# Minibinder swaps against a bacterial DUF1905 domain

A methionine, with two phenylalanines following it along the same strand, marks this site on a bacterial DUF1905 domain-containing protein. Polar residues and loops surround this hydrophobic patch, and a 71-residue minibinder lays two helices across it. All structures and effects here are computed by a predictive model, and none comes from an assay.

Target: MMKTHEFTAELEIVGVNPFVTVPSAILQEIFKAAGKEKSPIPICGAVNDKPYQQNLMFFKGQWRLYVNMKMLKNSPQRIGETLKMTIAYDAEPRLIEQPQPLKEP

Starting binder: QQQQNQEDALLQYYIRRIYQRFLRIYEYFSDIYERAKKDKGSSKRMIEMLEMILEMLLAFINFLGEYIEDD

Computed backbone of the complex, before any changes:
């Protein structure tokens, strides 16, 4: 059973993709649940109570939870905003099932 | 509507496939970059190129992720 962690964080940006930083204590619990510290790590949770699926990504010595516009409307225009976050390691397989073919080839 | 639903499902299938392939490419370049940062023989130019590649990959992965429908 994957534990859900709660934290608040400010929306940051370096380059073009807004992100939040996960507190180190929570990050260590995510690493433990994942059994690795290697990027990417699949996660899920909520941003301001809106559910998301995402990957924790490591870049330039920093673990980042990218917050795209699906997760937070107009995210690039909301830098500096404090967000209510939850996060858990997502153990569910991210399988891709081919849909039924269209009737006409 | 039924044809539109089938076309939407097929689009989601391809977006998810491309997203996963770019995650794998990111993973490989991230490994190369982290190893290169530890290696004294790595040039500053090579490190900067790897950083630009990773920034572009992350930007595209995030873009694709906006179009993936969750279960």
């Amino acid at each position: 059973m994957m534990k859900t962690h709660e934290f608040t964080a400010e929306l940051e940006i370096v380059g073009v993709n807004p992100f939040v930083t996960v507190p180190s204590a929570i990050l260590q619990e995510i690493f433990k649940a994942a059994g690795k510290e290697k990027s990417p790590i699949p996660i899920c949770g909520a941003v301001n109570d809106k559910p998301y699926q995402q990957n924790l990504m490591f870049f330039k010595g920093q673990w980042r939870l990218y917050v795209n516009m699906k997760m937070l409307k107009n995210s690039p225009q909301r830098i500096g905003e404090t967000l209510k976050m939850t996060i858990a390691y997502d153990a569910e397989p991210r399988l891709i099932e081919q849909p039924q073919p269209l009737k006409e080839p | 509507q039924q044809q539109q639903n089938q076309e939407d499902a097929l689009l989601q299938y391809y977006i998810r496939r491309i997203y996963q392939r770019f995650l794998r490419i990111y993973e490989y370049f991230s490994d190369i970059y982290e190893r290169a940062k530890k290696d004294k023989g790595s040039s500053k130019r090579m490190i900067e190129m790897l950083e630009m590649i990773l920034e572009m990959l992350l930007a595209f992965i995030n873009f694709l992720g906006e179009y993936i429908e969750d279960d």

The patch comprises the target's M57, F58 and F59. Binder helix 1 runs from there to the target's I96–P99 loop, while helix 2 and the tail reach target residues N68–K70. Swaps always refer to the binder. Each mutant is built on and compared with the template, the best design so far, beginning with the starting binder.

## 1. Y19L, Q20E, L58Q

Y19 hydrogen-bonds to target N55, Q20 rests on target I96, and L58 sits against target M57, F59 and Y66. The mutant is expected to reduce affinity and is dropped.

L19 has no steady partner, while E20 stays on I96. Q58 hydrogen-bonds to target Y66 and the F58 backbone but leaves F59. The new polar bonds may not repay the lost hydrophobic contact and tyrosine hydrogen bond.

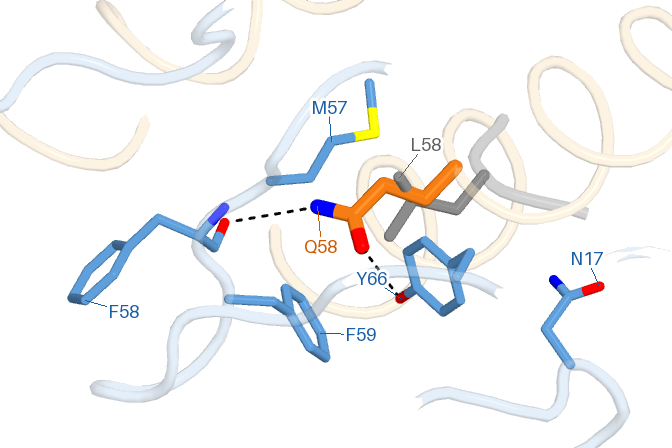
L58Q near target M57, F58, F59 and Y66, with the old side chain gray, the new one orange and target residues blue. The close-ups each come from a single predicted structure, whose polar contacts are dashed; the text counts only contacts that most of the models share.

## 2. Q6I, R17P

In helix 1, Q6 meets target L102 and R17 meets target I96. A large reduction in affinity is expected, so the template stays.

I6 only grazes target P105. P17 shifts to target P99, which the binder's A9 and L10 both lose. Proline lacks a backbone amide hydrogen and probably distorts the helix.

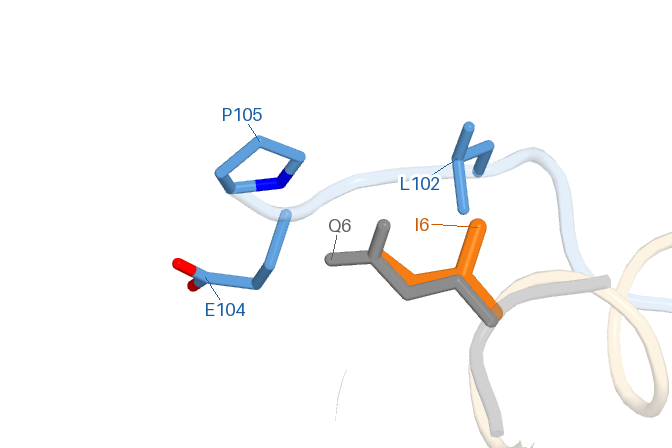
Q6I beside target L102, E104 and P105.

## 3. Y13F, R16Q, I68M

Y13 lies along target I96–P99, R16 touches I96, and the backbone of I68 hydrogen-bonds to target K70. These swaps are expected to reduce affinity and are not kept.

All three new residues retain those contacts, but the binder's R17 and Q20 leave I96. A looser hold on that loop could be responsible, though no single swap can be blamed.

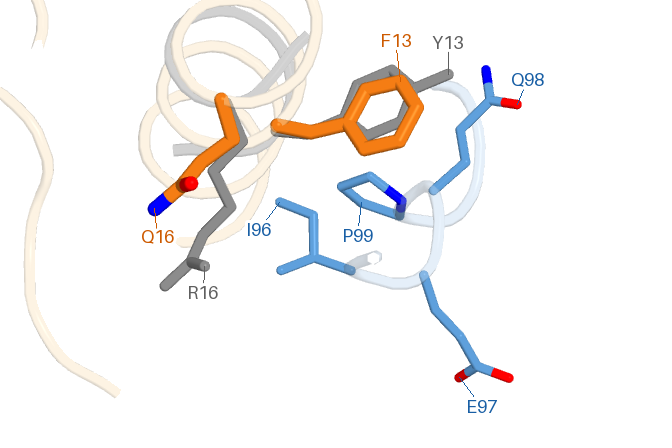
Y13F and R16Q along target I96–P99.

## 4. Y13W, R17L

Y13 spans target I96–P99, with R17 also on I96. Expected affinity is about the same, and the template stands.

W13 keeps target I96, Q98 and P99 but loses E97, and L17 hardly reaches I96. The loop seems to accommodate a larger aromatic ring.

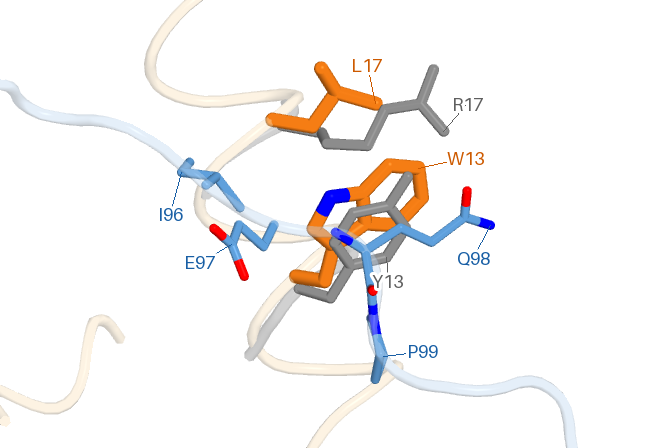
Y13W and R17L along target I96–P99.

## 5. L10V, L58W, N62A

L10 touches target P99, L58 covers target M57, F59 and Y66, and N62 hydrogen-bonds to target N17. This mutant is expected to reduce affinity sharply and is discarded.

V10 moves to target L102. W58 trades target F59 for N17, and A62 cannot make the side-chain hydrogen bond. Tryptophan may fit the patch poorly, although the other losses could matter as much.

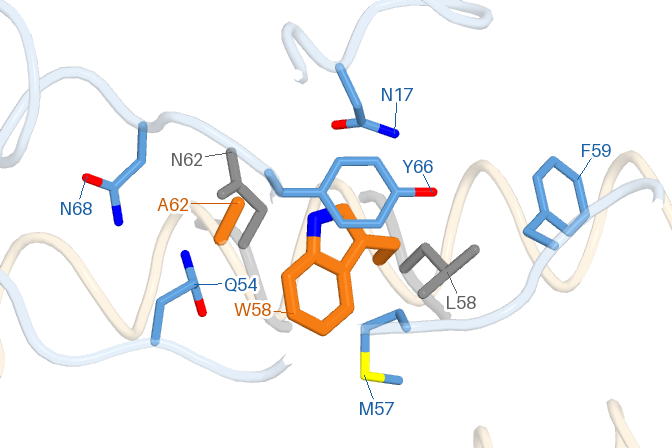
L58W and N62A among target N17, M57, F59, Y66 and N68.

## 6. E66M, I68V, D70S

E66 contacts target N68 and M69, hydrogen-bonding to the latter's backbone. I68 bonds to target K70 through its own backbone, and D70 forms a salt bridge with that lysine and touches target Q53. Little change in affinity is expected, leaving the template in place.

M66 still lies against N68 and M69, but the hydrogen bonds and salt bridge disappear. These polar links may be worth little, or new contacts from the binder's L23 and N62 may offset them.

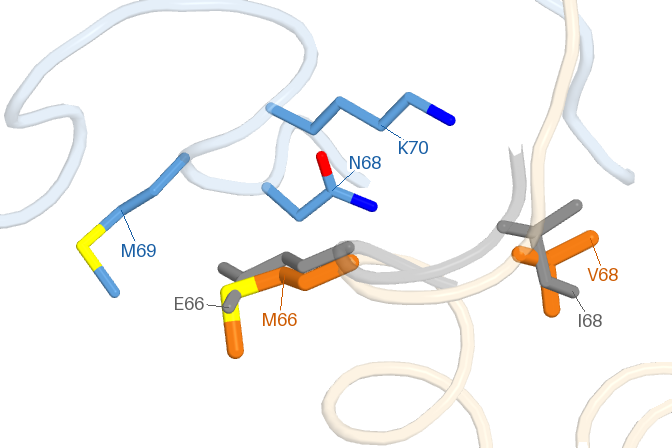
E66M and I68V near target N68, M69 and K70.

## 7. A9I, Y33I

A9 sits against target P99, and Y33 just brushes target K60. The pair is expected to enhance affinity, and this mutant becomes the template.

I9 stays on P99, while I33 has no steady target contact. Elsewhere, the binder's Y26 gains target P40, N62 gains target Y66, and D71 makes a backbone hydrogen bond to target Q53. Isoleucine plausibly covers the proline ring better than alanine, but neither swap is tested alone.

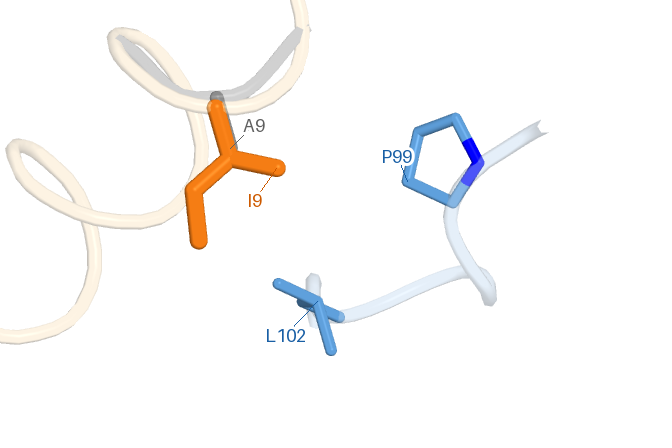
A9I beside target P99 and L102.

## 8. E34Q, I61V

E34 rests against target F58, and I61 lightly touches target M57. Affinity is expected to fall steeply, so neither swap carries forward.

Q34 and V61 make the same contacts as before, and only the binder's D71 bond to target Q53 is lost. The contacts do not explain so large an effect.

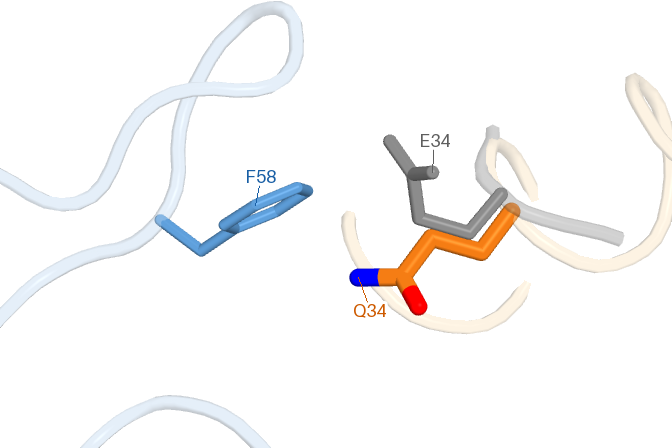
E34Q next to target F58.

## 9. Y13F, Q20P

Both Y13 and Q20 contact target I96, with Y13 extending to P99. The swaps are expected to reduce affinity greatly and are set aside.

F13 loses target E97, and P20 has no steady partner. The binder's R17 leaves I96, and its Y26 leaves target S39. A mid-helix proline is the likely disruption, though Y13F may contribute.

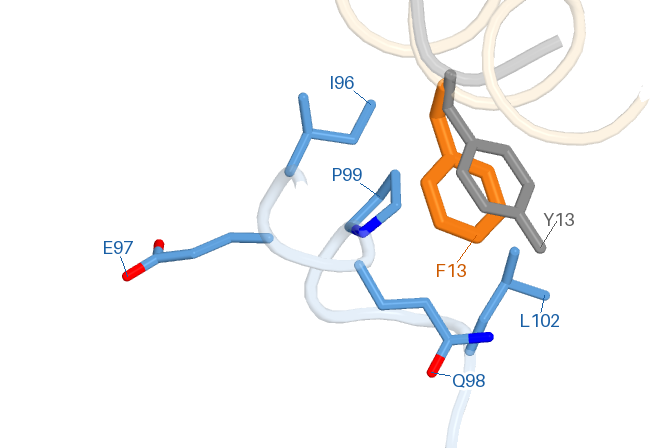
Y13F along target I96–P99 and L102.

## 10. Q6P, L58V, E66D

Q6 has no steady contact in this template. L58 touches target M57, F59 and Y66, and E66 meets target N68 and M69. Reduced affinity is expected, and the template is retained.

P6 reaches target L102, and D66 hydrogen-bonds to the backbone of target M69 and K70. V58 gains target N17 but loses F59, suggesting that valine is too short to span the patch.

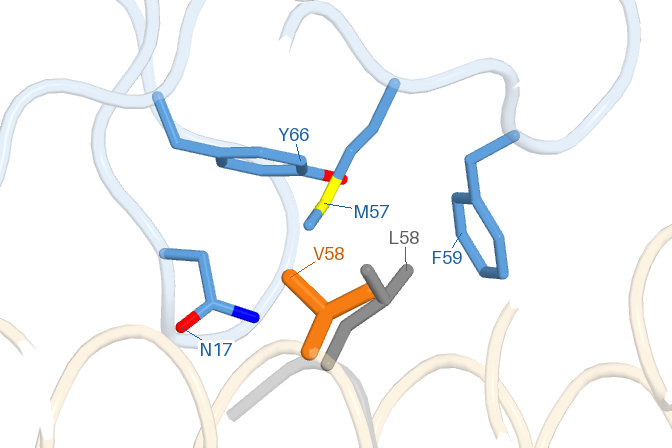
L58V among target N17, M57, F59 and Y66.

## 11. L23W, E55P

L23 lies on target M57, and E55 on target F59. This mutant is expected to reduce affinity severely and goes no further.

The model cannot place it reliably on the target, so its contacts are unknown. Proline may break helix 2, and tryptophan may crowd the patch.

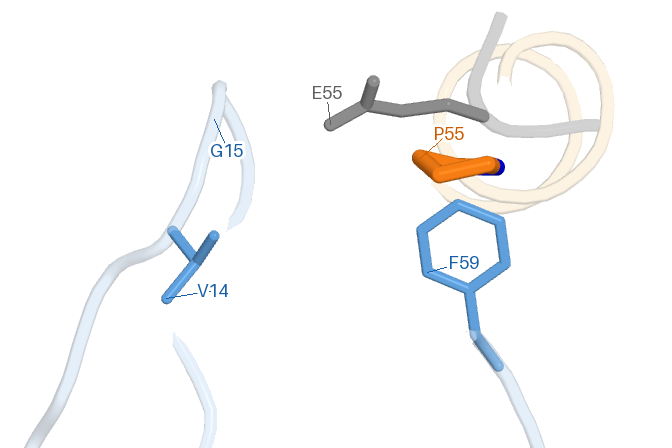
E55P laid onto the earlier design's pose, near target V14, G15 and F59.

## 12. L54W, E66Y

L54 contacts target F59, while E66 sits by target N68 and M69. The expected affinity is far lower, and the template holds.

W54 spreads over target F58, F59 and K60, and Y66 of the binder shifts to target M69 and K70. Meanwhile the binder's Y26 loses target S39 and P40. The added bulk may push helix 1 out of place.

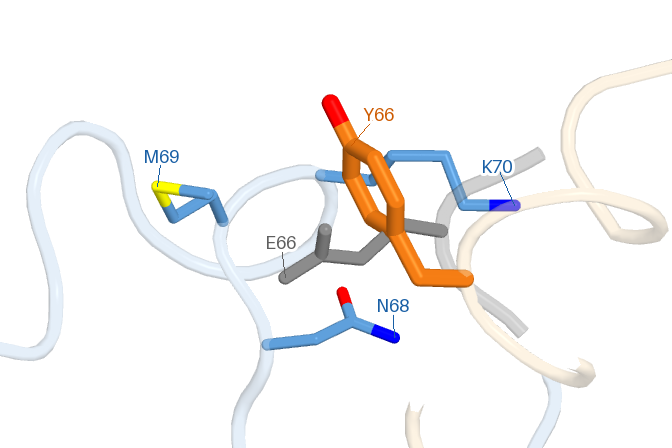
E66Y beside target N68, M69 and K70.

## 13. Q3E, R16L

Q3 makes no steady target contact, and R16 leans on target I96. Together the swaps are expected to reduce affinity, so both are dropped.

E3 remains free, and L16 still touches I96. Both swaps make the binder more negative, and position 16 may prefer arginine, but the local contacts offer no clear cause.

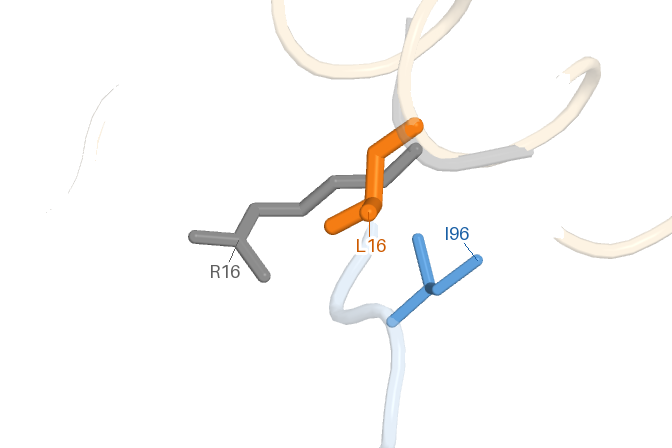
R16L next to target I96.

## 14. Y13W, L58V, D71N

Y13 follows target I96–P99, L58 contacts target M57, F59 and Y66, and the backbone of D71 bonds to target Q53. A reduction in affinity is expected, and the template is unchanged.

W13 adds a hydrogen bond to the backbone of target I96, and N71 loses its partner. V58 leaves both M57 and F59. Since mutant 4 tolerates Y13W, the shorter side chain at 58 is the likelier culprit.

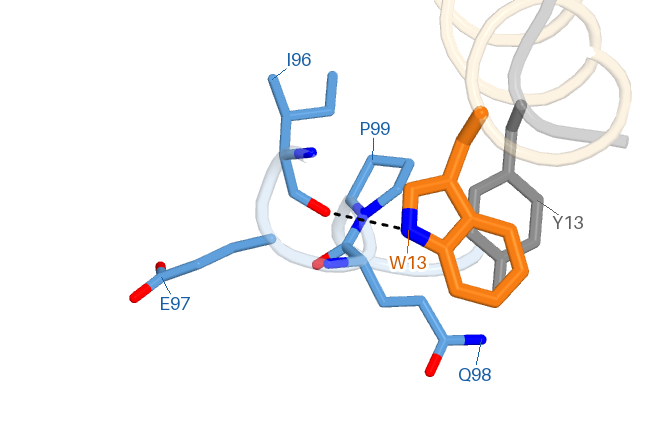
Y13W along target I96–P99.

## 15. E51M, E66R

E51 lies against target K60, and E66 against target N68 and M69. The mutant is expected to reduce affinity and is not adopted.

M51 adds target F59, but R66 only skims target N68 and K70, and the binder's Y26 loses target S39 and P40. Removing two negative charges near target lysines, and adding a positive one, may be unfavorable.

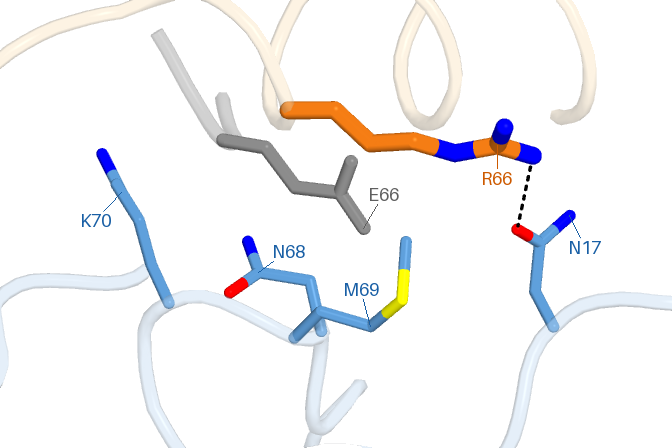
E66R near target N17, N68, M69 and K70.

## 16. L10M, Y13P, E66A

L10 grazes target P99, Y13 covers target I96–P99, and E66 contacts target N68 and M69. Lower affinity is expected, so the template remains.

M10 and P13 have no steady contacts, and A66 keeps only N68. The binder's I9, R16 and R17 also release the loop, probably because proline both removes the aromatic ring and disturbs the helix.

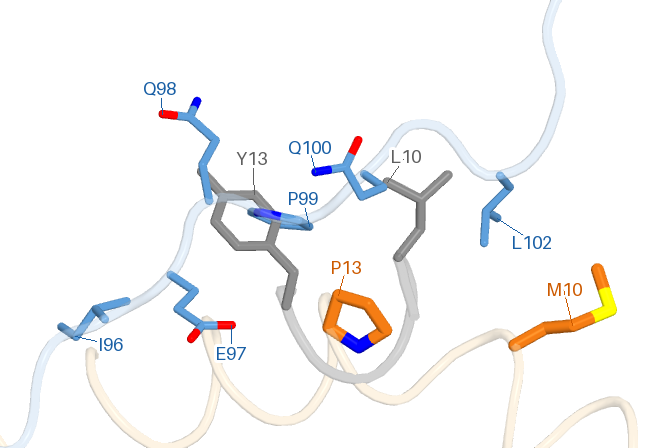
Y13P and L10M along target I96–Q100 and L102.

## 17. R17K, L58I, D70A

R17 touches target I96, L58 sits on target M57, F59 and Y66, and D70 contacts target Q53 and salt-bridges to target K70. The combination is expected to enhance affinity, and all three swaps enter the template.

K17 and I58 keep their predecessors' partners, while A70 gives up the salt bridge. The binder's L23 gains target P40 and N55, and E55 hydrogen-bonds to the backbone of target V16. Isoleucine may seat the helices better while still spanning the patch, but the credit cannot be divided.

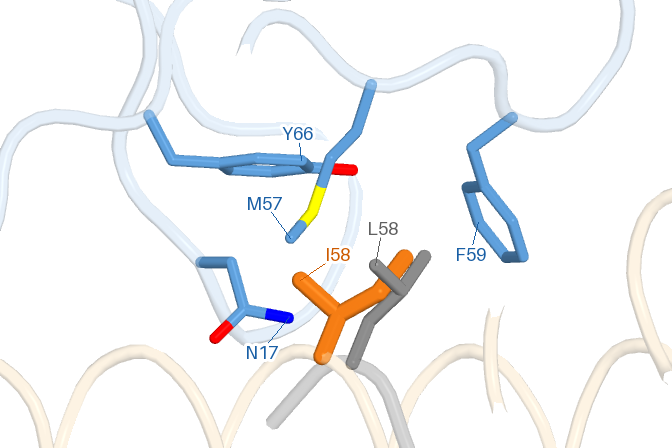
L58I among target N17, M57, F59 and Y66.

## 18. Y13W, G65A

Y13 runs along target I96–P99, and G65 makes faint contact with target N68 and K70. The swaps are expected to leave affinity essentially unchanged and are not carried forward.

W13 again keeps target I96, Q98 and P99, and A65 remains peripheral. Neither larger side chain appears to add useful contact.

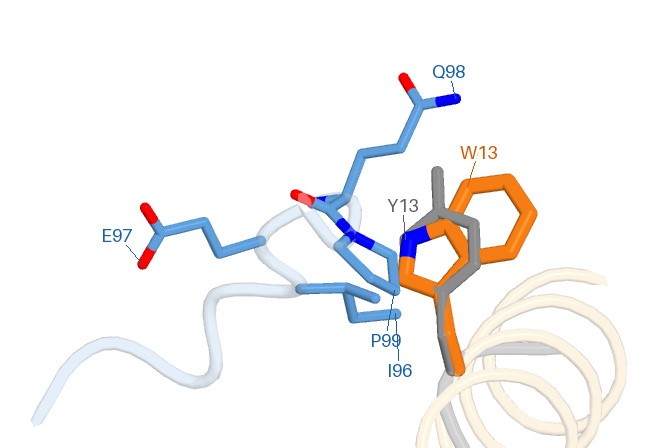
Y13W against target I96–P99.

## The resulting design

Mutant 17 is the best overall, carrying A9I, R17K, Y33I, L58I and D70A. Its modelled interface is confident, and its expected affinity is far above that of the starting binder.

Final binder: QQQQNQEDILLQYYIRKIYQRFLRIYEYFSDIIERAKKDKGSSKRMIEMLEMILEMLIAFINFLGEYIEAD

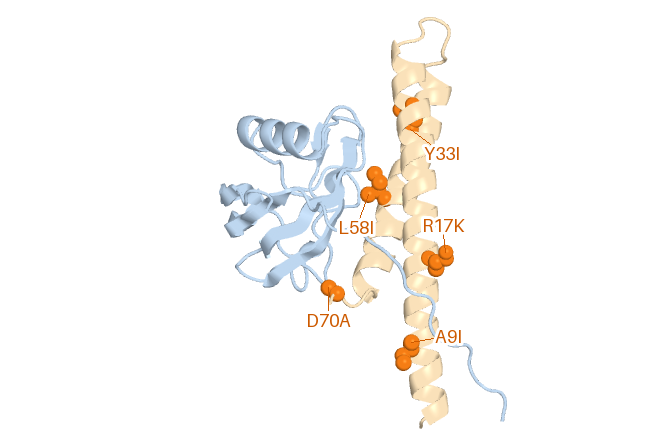
The whole final complex, with the target pale blue, the binder pale orange and side chains that differ from the start as orange spheres.

## What this target wants

At the central patch, the predictions favor a medium-sized aliphatic side chain at binder position 58, isoleucine or leucine, that reaches target M57, F59 and Y66 together. Every mutant with glutamine, valine or tryptophan there loses that position's F59 contact and is expected to bind more weakly, although each carries other swaps. Around it, the best design keeps L23, L54 and I61 for hydrophobic contact, Y19 and Y26 for hydrogen bonds to target N55 and S39, and E34 against target F58.

Along the target's I96–P99 loop, the predictions favor tyrosine at binder position 13, with tryptophan tolerated. Isoleucine at 9 and the long side chains of R16, K17 and Q20 flank it. At the other end, N62 supplies hydrogen bonds, and glutamate at 66, or possibly methionine, suits target N68 and M69. The salt bridge from binder position 70 appears dispensable.

The predictions argue against prolines within either helix and against tryptophan at 23, 54 or 58. They also caution against trading away the binder's glutamates at 34 and 51, though these swaps are only seen in combination with others.